# Nanobody substitutions at the surface of MerR

The target is the bacterial regulatory protein MerR.

Target sequence: MEQMSIGEVARRAAVAPSAIRYYERLGLLPAPPRTGGKRRYDAAVLDWLSLIALAREAGFTMAEIKRLVTGFTPGTRPAARWQELATRKLADIDAMMARAERMRALLRVMLDCGCFRLDDCSALLAAGPTDGQSPCVLPAAARR

Starting nanobody, numbered sequentially along the chain: EVQLVESGGGLVQAGGSLRLSCVASGIENLSFYMAWYRQPPGNERDWVATIFGGRTHYADSVKGRFTVSRDNAKNTLYLQMNSLEPEDTATYYCWDFFGNIWGQGTLVTVSS

Modelled complex:
Amino acid sequence: MEQMSIGEVARRAAVAPSAIRYYERLGLLPAPPRTGGKRRYDAAVLDWLSLIALAREAGFTMAEIKRLVTGFTPGTRPAARWQELATRKLADIDAMMARAERMRALLRVMLDCGCFRLDDCSALLAAGPTDGQSPCVLPAAARR
Amino acid sequence: EVQLVESGGGLVQAGGSLRLSCVASGIENLSFYMAWYRQPPGNERDWVATIFGGRTHYADSVKGRFTVSRDNAKNTLYLQMNSLEPEDTATYYCWDFFGNIWGQGTLVTVSS
Repeated sequence: MEQMSIGEVARRAAVAPSAIRYYERLGLLPAPPRTGGKRRYDAAVLDWLSLIALAREAGFTMAEIKRLVTGFTPGTRPAARWQELATRKLADIDAMMARAERMRALLRVMLDCGCFRLDDCSALLAAGPTDGQSPCVLPAAARR
Repeated sequence: EVQLVESGGGLVQAGGSLRLSCVASGIENLSFYMAWYRQPPGNERDWVATIFGGRTHYADSVKGRFTVSRDNAKNTLYLQMNSLEPEDTATYYCWDFFGNIWGQGTLVTVSS
């Protein structure tokens, strides 16, 4: 038997039961059919909650998540609105990855070269990850 | 505006097979999260199977005998039912999780 109560879903997903009711109010988690007078969720709800958590970590708003999964507006094709949103989010993710690569490069410089001044680190950060033949390129005056 | 229509039900002998279809209309693509439920005569609706993207989940009573699948080009969800038993007799419904939409059901009767 793979059906769960709302309390068991909350426990397994490591979220408060109030978060589940909040998702219900937003239309992200419709009430399942009741069995014995109680809501019973199948195991796929855990997969769905994990996908929500992943999307939130990637910077999707709850409204964007709802649009991606329910994205139907009279007079428009859901695939077109889905594709537009997904394309924008891919660009946002690419920008996040680029920022993360720059921060990774900065941390590498700080650990490897003993960079102690923000100005020195900022100059190396401007060079970016594609300029990294050496992880540490500090002015000679700064290395003292 | 979104409608689900089940078909493929009927009378079958125990040990037989049926394939149920659920055709979605009023929407360009099947929902990512869909399920099959069944209602035995005089009983509550019971969960049968769920499809979530490419992942599937089954009730213990049907695992290994039933297979849920989808054909996105035809906007159709399928339930392949093998090794049918009299206990599988029920009206079968498909459910769109995000739209909270049910079909009208298709009756399956398994005779012993």

Every structure and binding effect described here is computed, not measured.

## CDR2, CDR3 and the target surface around D47 and W48

The first mutant of the starting parent is R55L/Y58F/F98L. In the binder, R55 forms a salt bridge with target D47, Y58 grazes target E2, and F98 rests against target W48, V69 and T70. Predicted affinity decreases sharply, and no reliable binding mode emerges. Leucine can neither pair with a carboxylate nor cover as much surface as phenylalanine, so either leucine could be responsible.

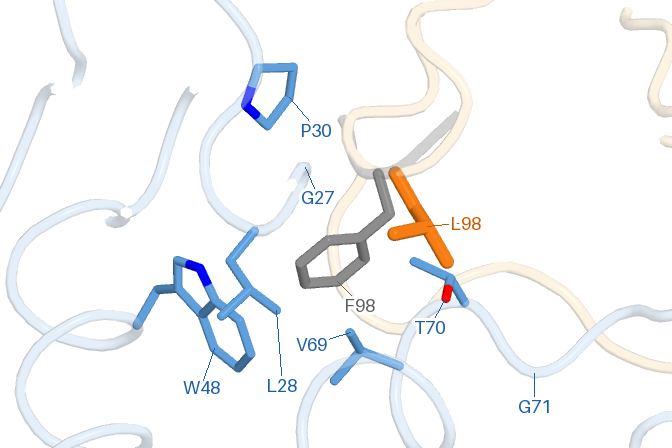
F98L overlaid on the parent's pose near target W48, V69 and T70, with the old side chain gray, the new one orange and target residues blue. Here and below, any dashes link polar atoms that lie close in one sampled model; the text follows the consensus of the predictions, so the two can differ.

Y33D/F52L replaces two binder aromatics. Y33 lies against target A44 and W48 and hydrogen-bonds to the V45 backbone, while F52 covers target A44, D47 and W48. The mutant comes out far behind in the prediction, without a dependable pose. Both rings are gone, and the aspartate may also be repelled by nearby target D42 and D47.

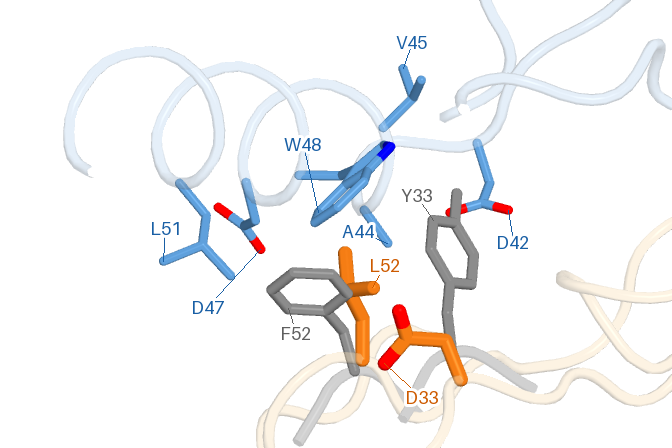
Y33D/F52L overlaid on the parent's pose beside target D42, A44, V45, D47 and W48.

In T50N/F98V, binder T50 hydrogen-bonds to target D42 and touches A44, and F98 is the ring at target W48, V69 and T70. This mutant is predicted to bind much more weakly and cannot be placed with confidence. Asparagine can donate a hydrogen bond but has a different reach from threonine, and valine is far shorter than phenylalanine. Their effects cannot be separated.

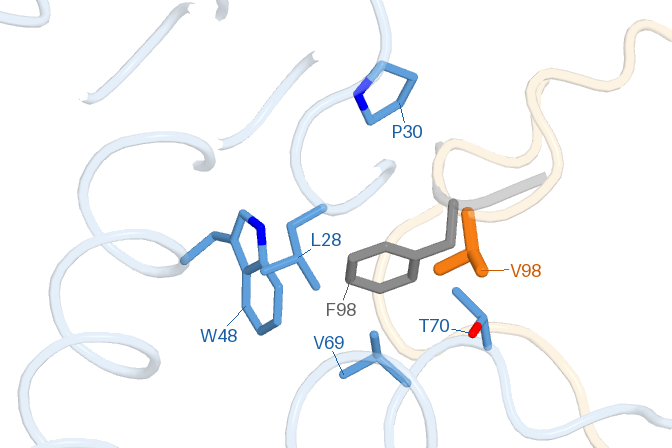
F98V overlaid on the parent's pose near target W48, V69 and T70.

R55K changes only the binder residue that forms the salt bridge with target D47. Predicted affinity increases, and this mutant becomes the parent. Lysine keeps the bridge, while binder F32 gains contact with target V69 and binder Y58 makes a backbone-to-backbone hydrogen bond with target M1. The slimmer cation may let the nanobody settle differently without giving up the charge pair.

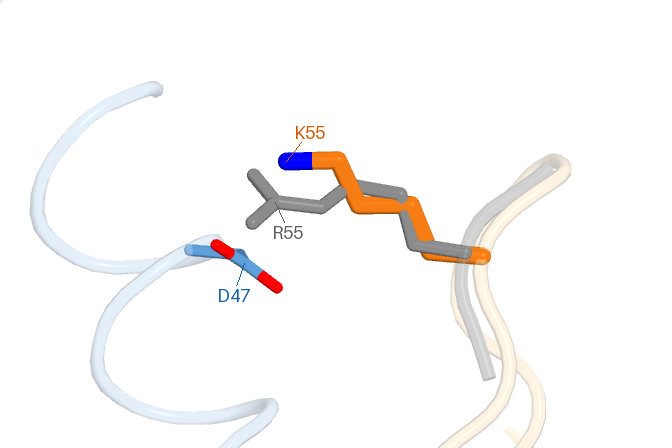
R55K beside target D47.

F32L/T50G/F52V shrinks three binder side chains. F32 touches target W48, L51 and V69, T50 bonds to target D42, and F52 spans target A44, D47, W48 and L51. The prediction puts it far behind the parent and yields no trustworthy complex. Removing a hydroxyl and so much nonpolar surface together probably leaves the target helix poorly covered.

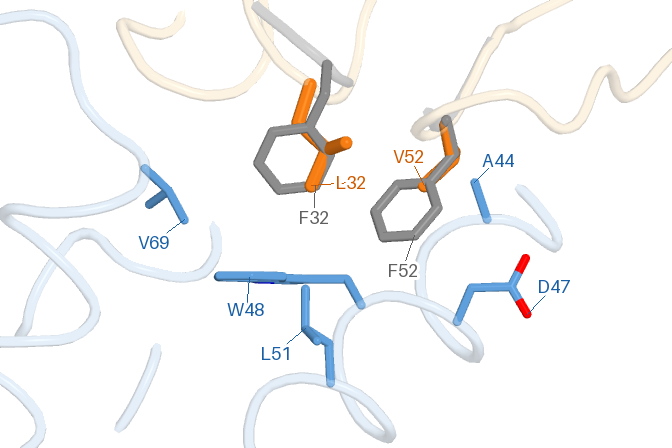
F32L and F52V overlaid on the parent's pose near target A44, D47, W48, L51 and V69.

F97Y adds a hydroxyl to the binder ring that meets target L29, P30 and W48. Predicted affinity is essentially unchanged, so the parent stays. Tyrosine keeps L29 and P30 and hydrogen-bonds to the P30 backbone, but leaves W48. Binder W95 picks up target P33, while binder F32 and N100 lose target V69 and P30, respectively. These gains and losses may cancel.

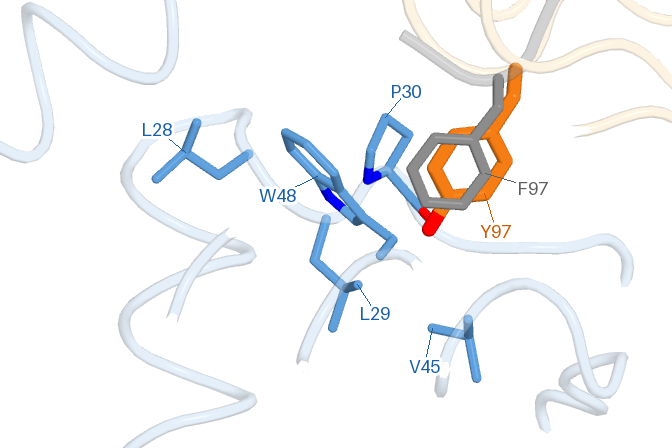
F97Y near target L29, P30 and W48.

T50L/F52L/F98L puts leucine at three binder positions: the hydrogen-bond partner of target D42, the ring over target A44, D47, W48 and L51, and the ring at target W48 and V69. Binding is predicted to be much weaker, with no convincing pose. Hydrophobicity alone seems insufficient, perhaps because leucine supplies neither a hydroxyl nor a flat aromatic face.

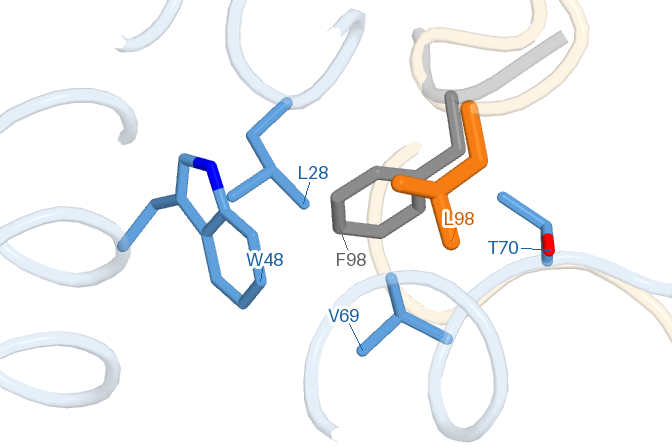
F98L overlaid on the parent's pose beside target L28, W48, V69 and T70.

## The rim of the interface and the CDR1 side

H57N replaces a binder histidine that touches target A43 and A44 and hydrogen-bonds to target D47. It comes out level in the prediction and is not kept. Asparagine only brushes target D42, A43 and A44. Binder F32 loses target W48 and V69, the Y58 bond to target M1 disappears, and binder D60 moves against target E2. The lost contacts apparently contribute little.

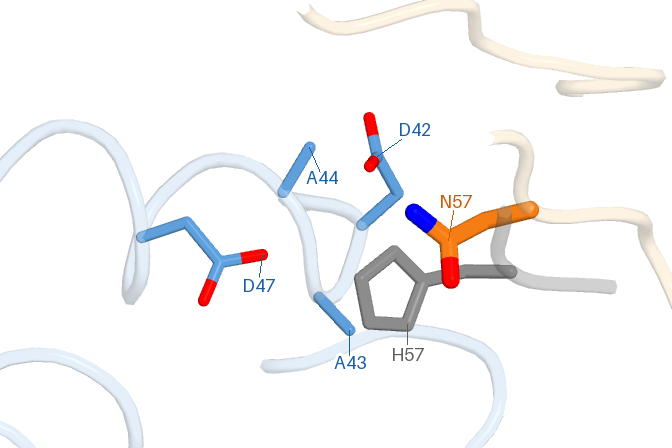
H57N near target D42, A43, A44 and D47.

Next comes E28D/Y33F/K55M. Binder E28 skims target P78, Y33 contacts target A44, V45 and W48 and bonds to the V45 backbone, and K55 pairs with target D47. Predicted affinity decreases steeply, and the complex is no longer modelled reliably. Losing the tyrosine hydroxyl or the lysine charge seems a likelier cause than shortening a peripheral glutamate.

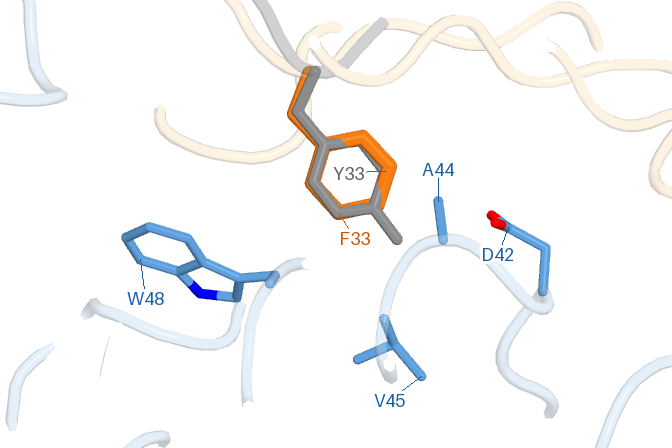
Y33F overlaid on the parent's pose beside target D42, A44, V45 and W48.

Y58F alters a binder residue whose hydrogen bond to target M1 runs between backbones. The mutant is predicted to bind about as tightly as the parent, which is retained. F58 has no lasting contact with the target, and binder H57 loses its bond to target D47, so both bonds look dispensable. This also suggests that the leucines were the problem in R55L/Y58F/F98L.

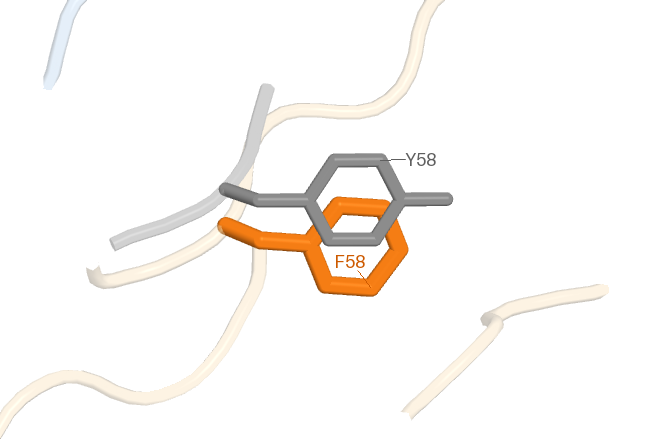
Y58F, with no target residue close enough to be drawn.

F32L now tests on its own the binder ring at target W48, L51 and V69. Predicted affinity holds steady, and the parent is unchanged. Leucine makes only glancing contact with L51, so the ring's contacts appear to be worth little. The large drop with F32L/T50G/F52V therefore probably traces to position 50, position 52 or both.

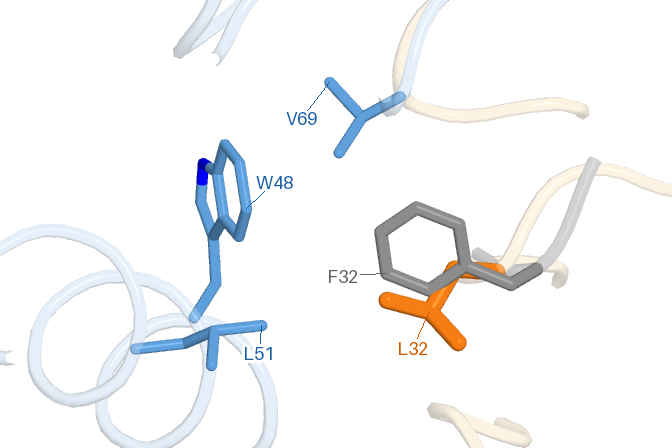
F32L near target W48, L51 and V69.

## The three loops and the target's nonpolar patches

F97Y/G99R changes two binder residues in CDR3. F97 sits against target L29, P30 and W48, whereas G99 makes no consistent target contact. The pair comes out ahead in the prediction and becomes the parent. Y97 keeps L29 and P30, and binder W95 gains target P33. Since F97Y alone was neutral, G99R appears to matter, by itself or with the tyrosine. Yet R99 has no persistent partner in this model, so the contacts do not explain the gain.

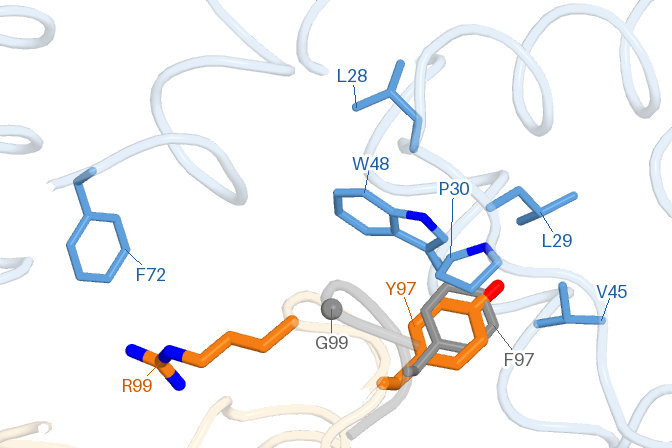
F97Y/G99R with target L28, L29, P30, W48 and F72.

T50E/F52Q exchanges the binder hydroxyl at target D42 and the binder ring over target A44, D47 and W48. It is predicted to bind far more weakly, and its placement is uncertain. Glutamate would bring a negative charge toward D42, and glutamine would put a polar amide on a largely nonpolar patch. Either could be costly.

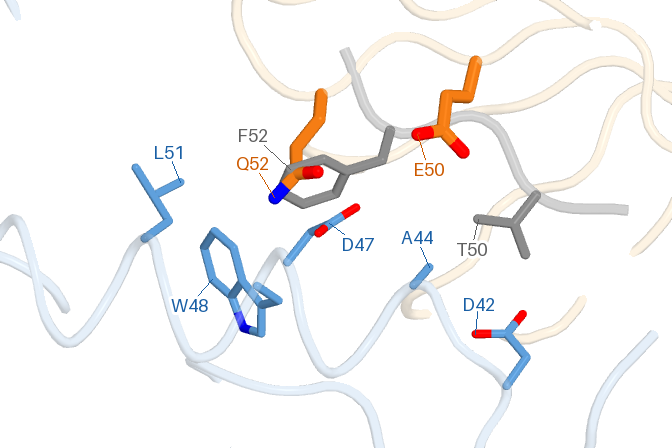
T50E/F52Q near target D42, A44, D47, W48 and L51.

In N29F/F32K/G54V, binder N29 only just reaches target P78, F32 touches target W48 and L51, and G54 has no regular target partner. The mutant is predicted to bind more tightly, and all three substitutions are carried forward. F29 lies against target T70 and G71, while K32 and V54 make no stable target contact. Binder Y33 gains contact with target V45, and Y97 bonds to the target P30 backbone. The new ring is a plausible contributor, though no mutant isolates it.

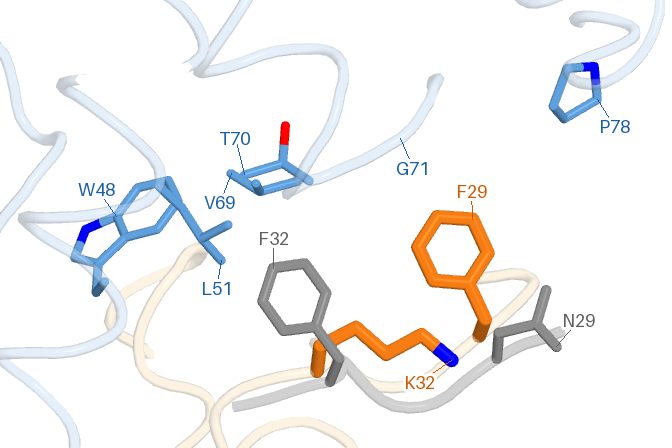
N29F and F32K with target W48, L51, V69, T70, G71 and P78.

F52M acts alone on the binder ring spanning target A44, D47, W48 and L51. Predicted affinity decreases greatly. Methionine still reaches D47 and W48 but loses A44 and L51, and the Y33 contact and Y97 bond just gained also vanish. New contacts from binder F29 to target P78, T50 to A44 and H57 to D47 do not compensate. A broad, rigid ring probably fits this helix better than a flexible chain, consistent with the poor predictions for mutants carrying leucine, valine or glutamine here.

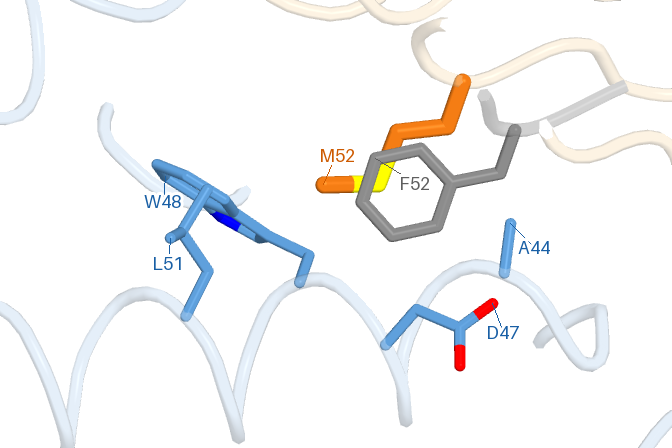
F52M beside target A44, D47, W48 and L51.

## The surface around target D42 and V45

Y33M/H57F involves two binder neighbors of target A44. Y33 now hydrogen-bonds to target D42 as well as the V45 backbone and also contacts V45 and W48, while H57 touches target A43. The mutant falls far behind in the prediction, with no credible pose. Because position 57 tolerated asparagine, losing the tyrosine is the likelier cause, although phenylalanine at 57 may also fit poorly.

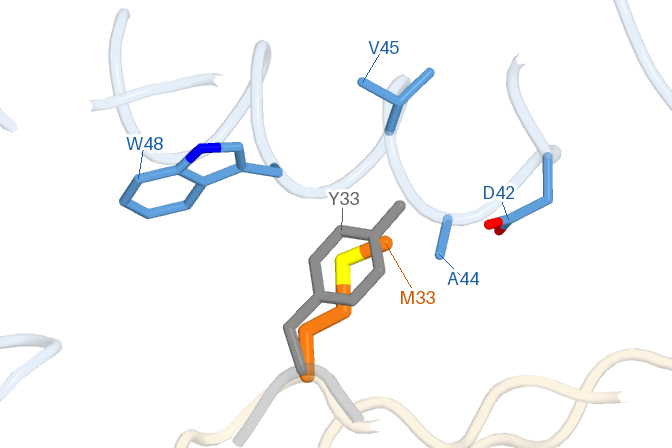
Y33M overlaid on the parent's pose near target D42, A44, V45 and W48.

T50Y/W95M changes the binder threonine bonded to target D42 and the tryptophan lying against target P32 and P33. Predicted binding is much weaker, and the pose is unreliable. Tyrosine keeps a hydroxyl but may be too large for the site, while methionine lacks the ring face that suits proline. Neither effect is isolated.

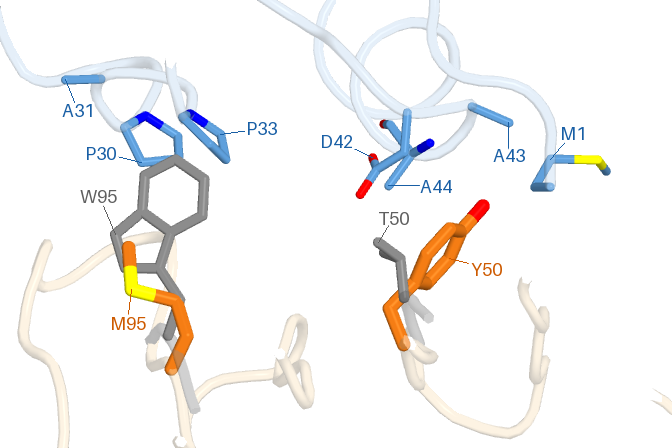
T50Y/W95M near target P30, P33, D42, A43 and A44.

Y33F removes just the hydroxyl from the binder residue that bonds to target D42 and the V45 backbone and contacts A44 and W48. The mutant is predicted to bind far more weakly and has no well-defined pose. With the ring preserved, the hydroxyl's hydrogen bonding is the likely missing piece. Aspartate and methionine, also found only in much poorer mutants, would not present a donor there either.

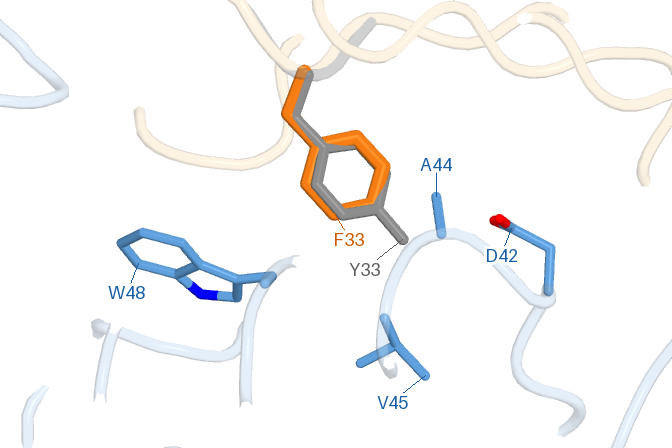
Y33F overlaid on the parent's pose beside target D42, A44, V45 and W48.

## The resulting interface

The best design carries N29F/F32K/G54V/R55K/F97Y/G99R and comes out far ahead of the start in the prediction, with moderate confidence in its modelled interface. In this model, binder R99 touches target T70 and hydrogen-bonds to its backbone, a possible clue to the earlier gain.

Final sequence: EVQLVESGGGLVQAGGSLRLSCVASGIEFLSKYMAWYRQPPGNERDWVATIFGVKTHYADSVKGRFTVSRDNAKNTLYLQMNSLEPEDTATYYCWDYFRNIWGQGTLVTVSS

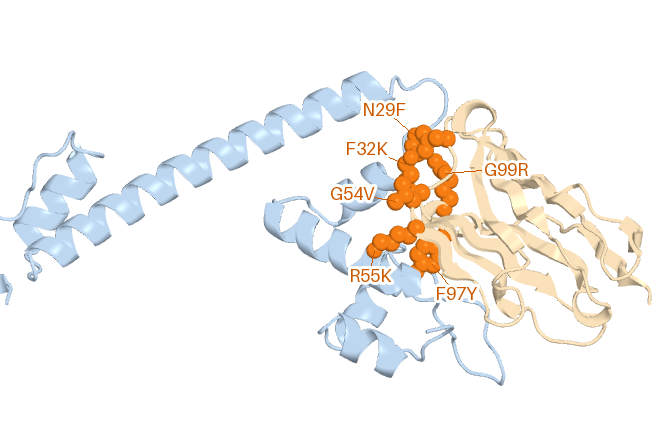
The whole final complex, with the target pale blue, the binder pale orange and side chains that differ from the start as orange spheres.

The predictions favor two aromatic anchors on the binder: tyrosine at 33, offering its hydroxyl to target D42 and the V45 backbone, and phenylalanine at 52, covering target A44, D47, W48 and L51. Opposite target D47 they favor a cation at 55, with lysine ahead of arginine. A small hydrogen-bond donor at 50 for target D42, and rings at 95 for target P32 and P33 and at 98 for target W48 and V69, also look worth keeping, though these were only changed in combination.

Binder positions 32, 57 and 58 appear more tolerant. The predicted gains at the rim come with Y97/R99 and F29/K32/V54, which bring contacts to target P30, T70 and G71. Above all, the predictions argue against removing the Y33 hydroxyl or trading the F52 ring for an aliphatic chain and, less directly, against placing acidic side chains near target D42 and D47.